# Fitting a minibinder to a SnoaL-like protein

We begin with a 65-residue minibinder that rests its two strands, one helix and its C-terminal tail against the target, a SnoaL-like domain-containing protein from Pseudomonadota.

The starting design: DLKEKYEKATEEFKKYLKENGVDTKDDDAVLKALRKFAKEKGMSANVSLEDVDGEREITLYPPPF

The target: MQAADPLAVVQRFFRRAGTAQDVSEIAELVSEDVDWFVAGDLETVPWIGRKAGRAGAAQFYAQIREQLISERFEITTFVAQGERVLALGELASRVRRTGKLIESEFAFDFVVKNGLITRFRLFEDSFAVAAACA

Folding the sequences together gives this model.
Amino acid sequence: MQAADPLAVVQRFFRRAGTAQDVSEIAELVSEDVDWFVAGDLETVPWIGRKAGRAGAAQFYAQIREQLISERFEITTFVAQGERVLALGELASRVRRTGKLIESEFAFDFVVKNGLITRFRLFEDSFAVAAACA
Amino acid sequence: DLKEKYEKATEEFKKYLKENGVDTKDDDAVLKALRKFAKEKGMSANVSLEDVDGEREITLYPPPF
Repeated sequence: MQAADPLAVVQRFFRRAGTAQDVSEIAELVSEDVDWFVAGDLETVPWIGRKAGRAGAAQFYAQIREQLISERFEITTFVAQGERVLALGELASRVRRTGKLIESEFAFDFVVKNGLITRFRLFEDSFAVAAACA
Repeated sequence: DLKEKYEKATEEFKKYLKENGVDTKDDDAVLKALRKFAKEKGMSANVSLEDVDGEREITLYPPPF
């Protein structure tokens, strides 16, 4: 019985984020009351900030797909304890509008309850992200 | 076709794991092997490792971000 395993849910989430034709398929793994937030320069970076519900999670990935070209995304470590899962790694994404490259290490911080993500945080180099969007 | 590319890469990666004697139930070993495999192939890929009915399912997928 693997459907409720937090690590498996997070791995499925990332796989859907990379493969799903409709971003709503990604959002199916997110709870309606999700605590979704990515900190940074909200005036400069259009996809970050607080997102509400499944619709907000879908919007996050729709904006990512519209505005970025991913050149590298590598998860190097998962740390799972109980309901909490961290995915650590590094990325390089090019901003379509500016042609500038974001390079950053990251930590994704999830809480998974009853097979659904209830907390989403992306920690990254917010200065690098904002500078690439300027 | 991006889906087809990663389906093919998945099968190649499974062969790579077998040829290099990587324990597929050791998540850290598989992740380390993937980084080397992906670099040699000149591609960016991540792996999903799921245990379904006692069998380890290994799937490569494109960058989500």

The binder's Ser44 and Asn46 hydrogen-bond to the backbone of a target strand, while its helix lays Arg35 against target Thr76. Along the binder's strands, Ser48, Glu50, Thr59 and Tyr61 gather around Arg15 on a target helix. The tail, three prolines and Phe65, reaches into a hydrophobic pocket beside target Phe73.

Every structure and change in binding we discuss is computed by a model, not measured.

## 1. Tyr61 to Phe

Following Tyr61 to Phe, the target is predicted to be bound about as well as by the starting design. Either ring, projecting from the binder's second strand, lies against target Phe14 and Arg15, so the hydroxyl seems to add little. We keep tyrosine.

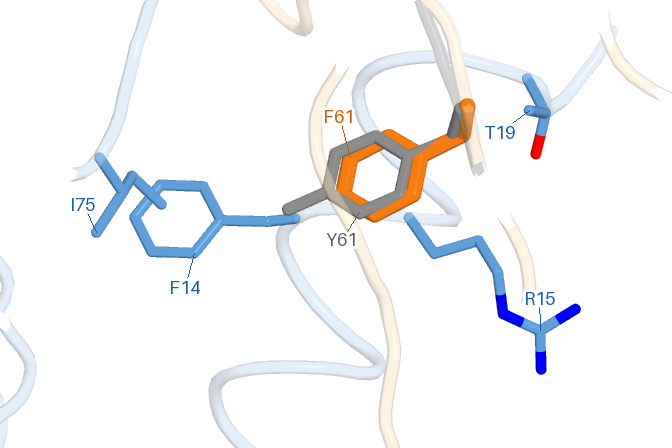
Tyr61 to Phe beside target Phe14 and Arg15, with the old side chain gray, the new one orange and target residues blue. Throughout, dashed lines are the polar contacts of just the one model drawn; the description keeps to bonds found in a majority of the models.

## 2. Pro64 to Asp

With Pro64 to Asp, modelled affinity decreases. This tail proline nestles among target Phe14, Ala17 and Phe73, whereas the aspartate variant cannot be placed reliably. A charge probably suits that greasy patch poorly, and the tail may also lose stiffness. Proline stays.

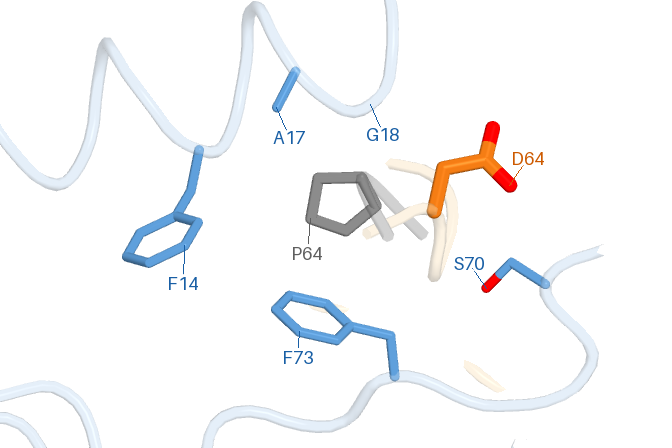
Pro64 to Asp, with target Phe14, Ala17 and Phe73.

## 3. Phe65 to Met

For Phe65 to Met, the model expects binding to rise. The terminal phenylalanine touches target Phe60, Ile64, Phe73, Leu91 and Leu122. Methionine gives up Phe60 and Leu91 but reaches target Phe108, and its backbone stays hydrogen-bonded to target Ser70, though no longer to Ser93. Perhaps a flexible hydrophobic chain fits this pocket more comfortably than a rigid ring. This becomes the best design so far.

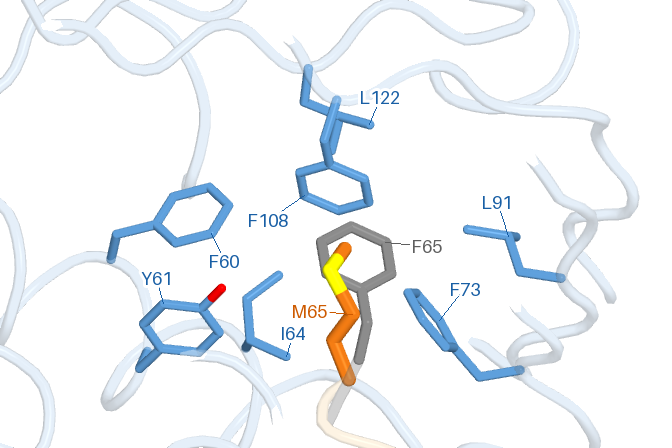
Phe65 to Met among target Ile64, Phe73, Phe108 and Leu122.

## 4. Ala38 to Arg

Relative to the best design so far, Ala38 to Arg gives a poorer predicted binder. Alanine, on the binder's second helix, has no lasting contact with the target. Arginine forms a salt bridge with target Glu74, but binder Arg35 loses its own bridge to that residue. The arginines may be competing for a partner, though that exchange alone hardly explains a decline. We set this variant aside.

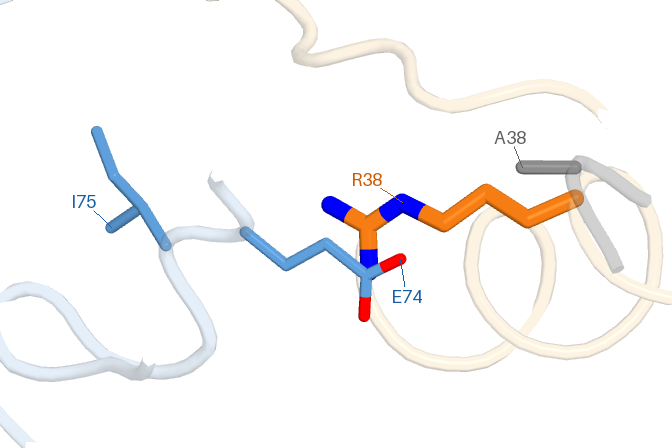
Ala38 to Arg near target Glu74 and Ile75.

## 5. Pro63 to Leu

Modelled with the target, the Pro63 to Leu variant appears to bind more weakly. Proline touches target Ser70 and Phe73, and leucine adds Glu71 and Arg72. Elsewhere, however, binder Ser44 loses its hydrogen bond to target Phe73, Asn46 its packing there, and Arg35 its bridge to target Glu74. The bulkier tail seems to unsettle its neighbours, so we retain proline.

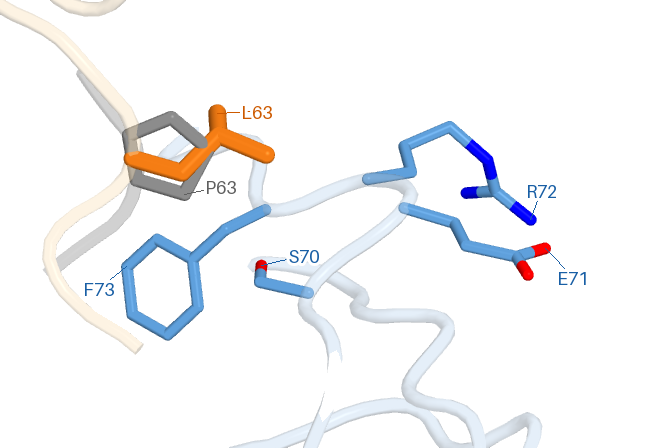
Pro63 to Leu along target Ser70 through Phe73.

## 6. Asn46 to Ser and Tyr61 to Leu

After Asn46 to Ser and Tyr61 to Leu, the target is expected to be bound far less well. Asn46 had hydrogen-bonded to the backbone of target Phe73 and Ile75, and binder Tyr61 had covered target Phe14 and Arg15. Now no trustworthy arrangement emerges. Serine may be too short, or leucine a poor stand-in for a ring; we cannot separate the two, and keep neither.

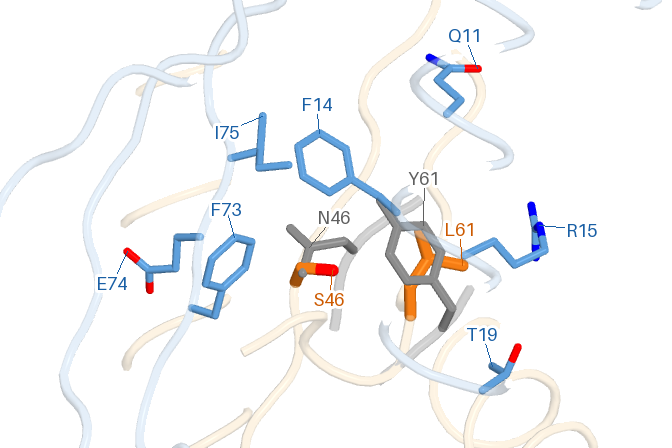
Asn46 to Ser and Tyr61 to Leu, with target Phe14, Arg15, Phe73 and Ile75.

## 7. Ser44 to Ala and Asp51 to Glu

With Ser44 to Ala and Asp51 to Glu, predicted affinity drops sharply. Alanine rests against target Ser70, Glu71 and Arg72 but has no hydroxyl to offer the Phe73 backbone. Binder Asn46 also lets go of that strand, despite some new packing elsewhere. Position 51 goes from grazing target Met1 to no stable contact. The lost hydrogen bonds are the likelier cause, although neither substitution is tested alone. Both are dropped.

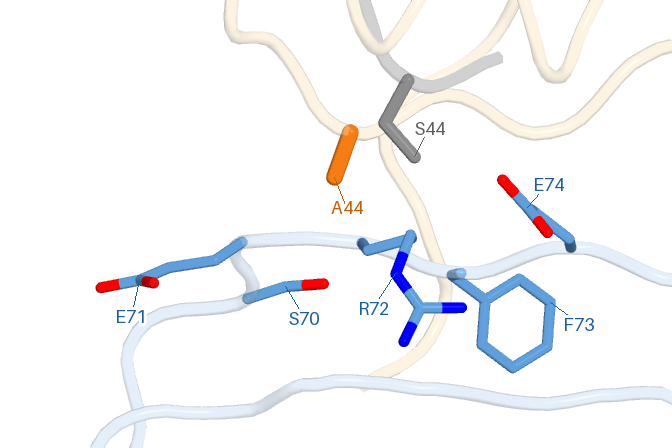
Ser44 to Ala beside target Ser70 through Glu74.

## 8. Arg35 to Lys and Ser48 to Asp

For Arg35 to Lys with Ser48 to Asp, the model expects binding to hold roughly level. Lysine keeps arginine's salt bridge to target Glu90 but loses Glu74 and Thr76. Aspartate turns serine's hydrogen bond with target Arg15 into a salt bridge and touches Gln11, while binder Glu50 loses its bridge to Arg15. The effects might be small or might cancel. The best design so far is unchanged.

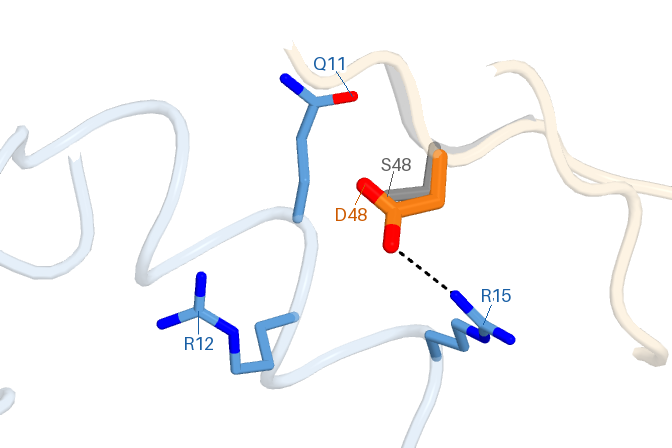
Ser48 to Asp, with target Gln11, Arg12 and Arg15.

## 9. Arg35 to Lys

On its own, Arg35 to Lys makes a poorer binder in the prediction. Again the bridge to target Glu90 survives while the Glu74 bridge and Thr76 packing go, plausibly because lysine lacks arginine's broad, branched tip. We keep arginine, and can infer that Asp48 was making up for this loss in the previous variant.

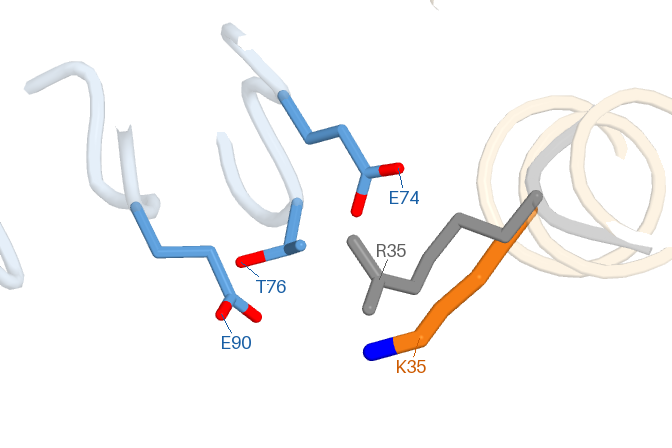
Arg35 to Lys near target Glu74, Thr76 and Glu90.

## 10. Leu31 to Tyr and Pro64 to Gly

The variant combining Leu31 to Tyr and Pro64 to Gly is modelled as a much weaker binder. Leu31, on the second helix, had only brushed target Ile75, Thr76 and Thr77, while Pro64 had sat against target Phe14, Ala17 and Phe73. The new complex is too uncertain to read. Glycine would remove both packing and rigidity, but this pair alone cannot tell us which substitution is responsible. We leave it behind.

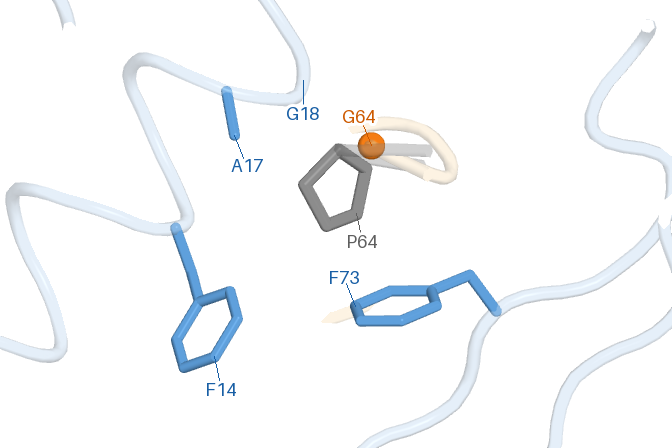
Pro64 to Gly, with target Phe14, Ala17 and Phe73.

## 11. Thr59 to Gln

Following Thr59 to Gln, computed binding is about equal to that of the best design so far. Glutamine preserves threonine's packing against target Arg15 and adds a hydrogen bond to it, while binder Arg35 loses its bridge to target Glu74. These may offset each other, or the new bond may gain little over bonding to water. Threonine remains.

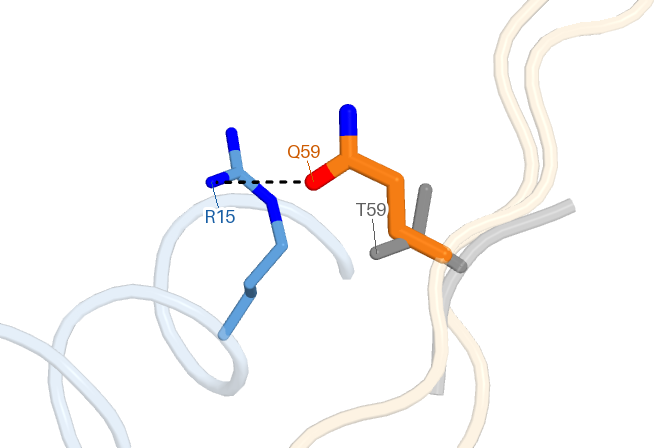
Thr59 to Gln beside target Arg15.

## 12. Met65 to Arg

With Met65 to Arg, affinity is predicted to decrease. Methionine sits among target Ile64, Phe73, Phe108 and Leu122. Arginine abandons them, hydrogen-bonds to the backbone at target Ala17 and Ala20, and ends up near the target's own Arg65, another positive charge. The pocket apparently favors a nonpolar occupant, so methionine stays.

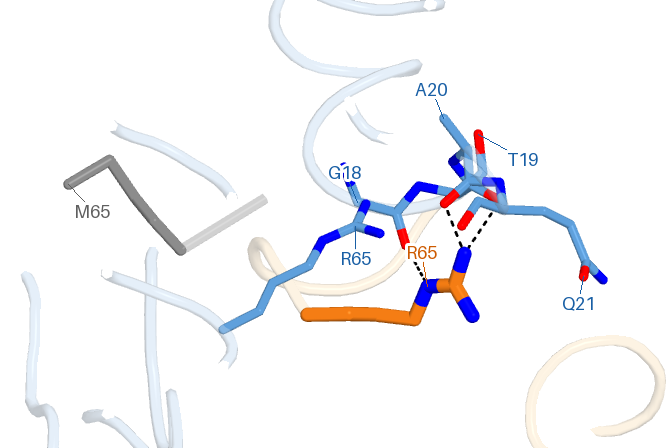
Met65 to Arg near target Ala20 and the target's Arg65, with the old binder laid onto the new pose.

## 13. Ala38 to Arg and Ser48 to Glu

For Ala38 to Arg with Ser48 to Glu, the model expects binding to strengthen. Arg38 again pairs with target Glu74. Where serine hydrogen-bonded to target Arg15, glutamate forms salt bridges with Arg12 and Arg15 and lies against Gln11. Binder Glu50 gives up its Arg15 bridge, and Asn46 its packing against target Phe73.

Remember that Arg38 alone scored as a setback. That points to Glu48, by itself or in concert with Arg38, as the source of the gain, probably because it is long enough to span the target's arginines. We carry both substitutions forward.

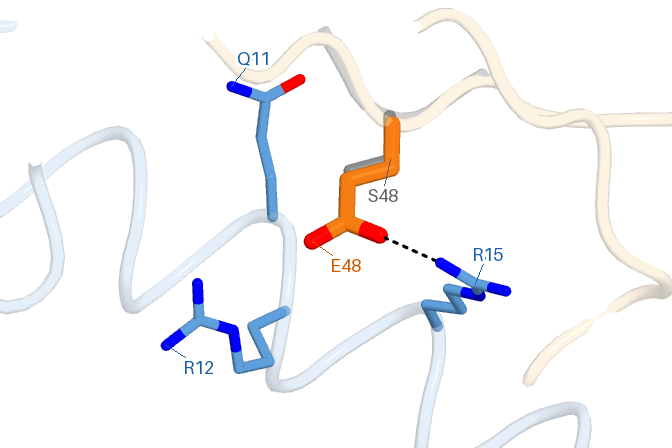
Ser48 to Glu, with target Gln11, Arg12 and Arg15.

## 14. Val47 to Tyr

Compared with the best design so far, Val47 to Tyr yields a far poorer predicted binder. Valine only skims target Gln11, and tyrosine finds no steady partner. Its neighbours change more: Asn46 loses its hydrogen bonds to the target strand and Glu48 its bridge to target Arg12, while Ser44 picks up target Ser70 and Glu71. The large ring may disturb how the binder's first strand sits. We keep valine.

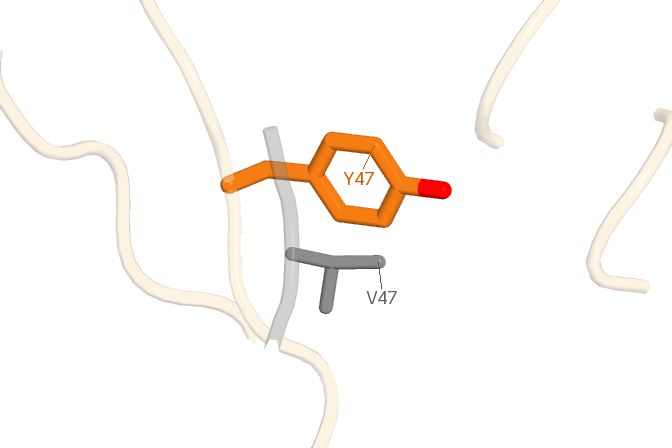
Val47 to Tyr, with no target residue close enough to be drawn.

## 15. Leu31 to Lys

In the modelled complex, the Leu31 to Lys variant looks much weaker. Leucine lightly touches target Ile75, Thr76 and Phe78; with lysine, the binder's placement becomes uncertain. A charge beside this largely nonpolar patch may be costly, though such faint contacts do not fully explain so large a loss. Lysine is not kept.

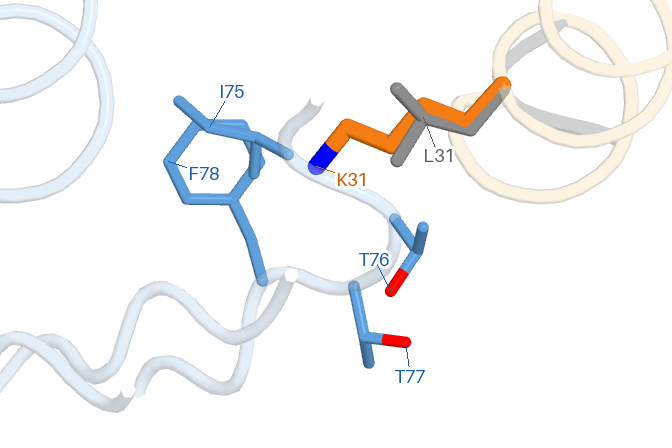
Leu31 to Lys near target Ile75 through Phe78, with the variant laid onto the earlier design's pose.

## 16. Glu48 to Lys and Leu49 to Met

After Glu48 to Lys and Leu49 to Met, the target is predicted to be held far more weakly. Glu48 had paired with target Arg12 and Arg15, and the Leu49 backbone had hydrogen-bonded to target Gln11. The model now settles on no convincing complex. Repulsion between lysine and those arginines is the natural suspect, but methionine may contribute. Neither goes forward.

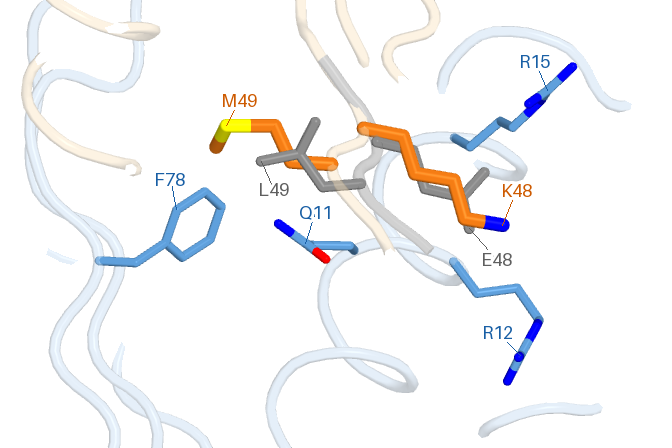
Glu48 to Lys and Leu49 to Met, with target Gln11, Arg12, Arg15 and Phe78.

## 17. Leu31 to Tyr

With Leu31 to Tyr alone, computed affinity increases. Leucine's glancing contact becomes steady packing against target Thr76 and Phe78, although binder Arg38 loses its bridge to target Glu74. The longer side chain seems to fill a gap at the edge of the interface. This also suggests that Gly64 was the trouble in variant 10, though the surrounding design has changed since. Tyr31 joins the best design so far.

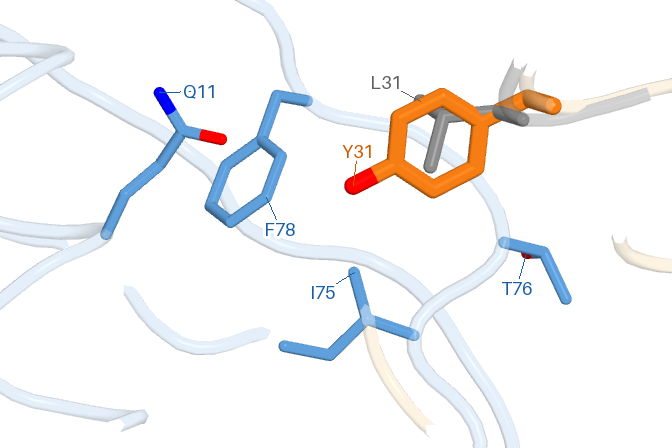
Leu31 to Tyr beside target Ile75, Thr76 and Phe78.

## 18. Asn46 to Asp

For Asn46 to Asp, the model expects binding to fall steeply. Asparagine's amide can both donate and accept hydrogen bonds, which suits the backbone of target Phe73 and Ile75. Aspartate can only accept, and pairs instead with target Arg15. The whole binder shifts: Arg35 and Arg38 gain bridges to target Glu74, but Tyr31 leaves target Thr76 and Glu48 stops packing against target Arg12. New salt bridges apparently cannot replace the hold on the backbone. Asparagine stays.

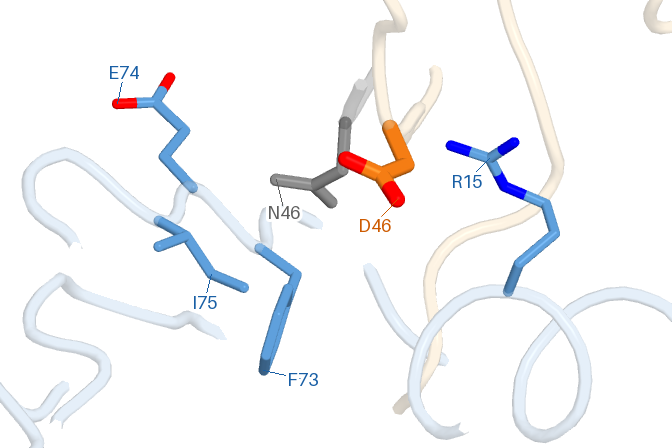
Asn46 to Asp, with target Arg15, Phe73 and Ile75.

## 19. Tyr31 to Phe

Against the best design so far, Tyr31 to Phe makes a poorer binder in the model. The ring still meets target Phe78 but no longer Thr76. Tyrosine's hydroxyl may supply the extra reach or help position the ring, so we keep tyrosine.

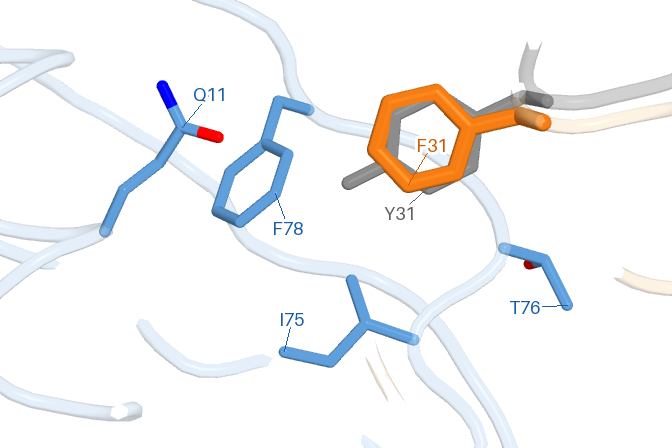
Tyr31 to Phe beside target Thr76 and Phe78.

## What this target wants from a binder

The best design overall is variant 17: DLKEKYEKATEEFKKYLKENGVDTKDDDAVYKALRKFRKEKGMSANVELEDVDGEREITLYPPPM

It carries Leu31 to Tyr, Ala38 to Arg, Ser48 to Glu and Phe65 to Met. Its interface is modelled with confidence, and it is predicted to bind far better than the starting design.

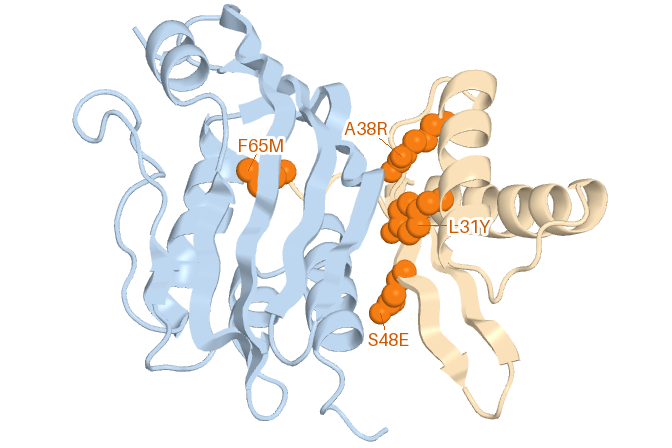
The whole final complex, with the target pale blue, the binder pale orange and the side chains that differ from the start as orange spheres.

Above all, the predictions favor hydrogen bonds to the target's backbone at Phe73 and Ile75, made by binder Asn46 with support from Ser44. Wherever we can see Asn46 lose that hold, predicted binding falls a long way, even when the substitution lies elsewhere.

They also favor an acidic side chain at binder position 48, here glutamate, facing target Arg12 and Arg15. Nearby, binder position 61 accepts either tyrosine or phenylalanine, and position 59 threonine or glutamine. The tail does best with Pro63 and Pro64 against target Phe73 and a flexible, hydrophobic Met65 in the pocket.

On the binder's helix, the predictions prefer tyrosine at position 31, reaching target Thr76 and Phe78, and arginine over lysine at position 35. Binder Arg38 ends up touching target Glu74 and hydrogen-bonding to the Ile75 backbone, but shows no benefit of its own.

Finally, the predictions argue against aspartate at binder position 46, a bulky ring at 47, leucine at 63, and charge at 31, 64 or 65. Lysine at 48 and glycine at 64 also look unfavorable, though we see each only alongside another substitution.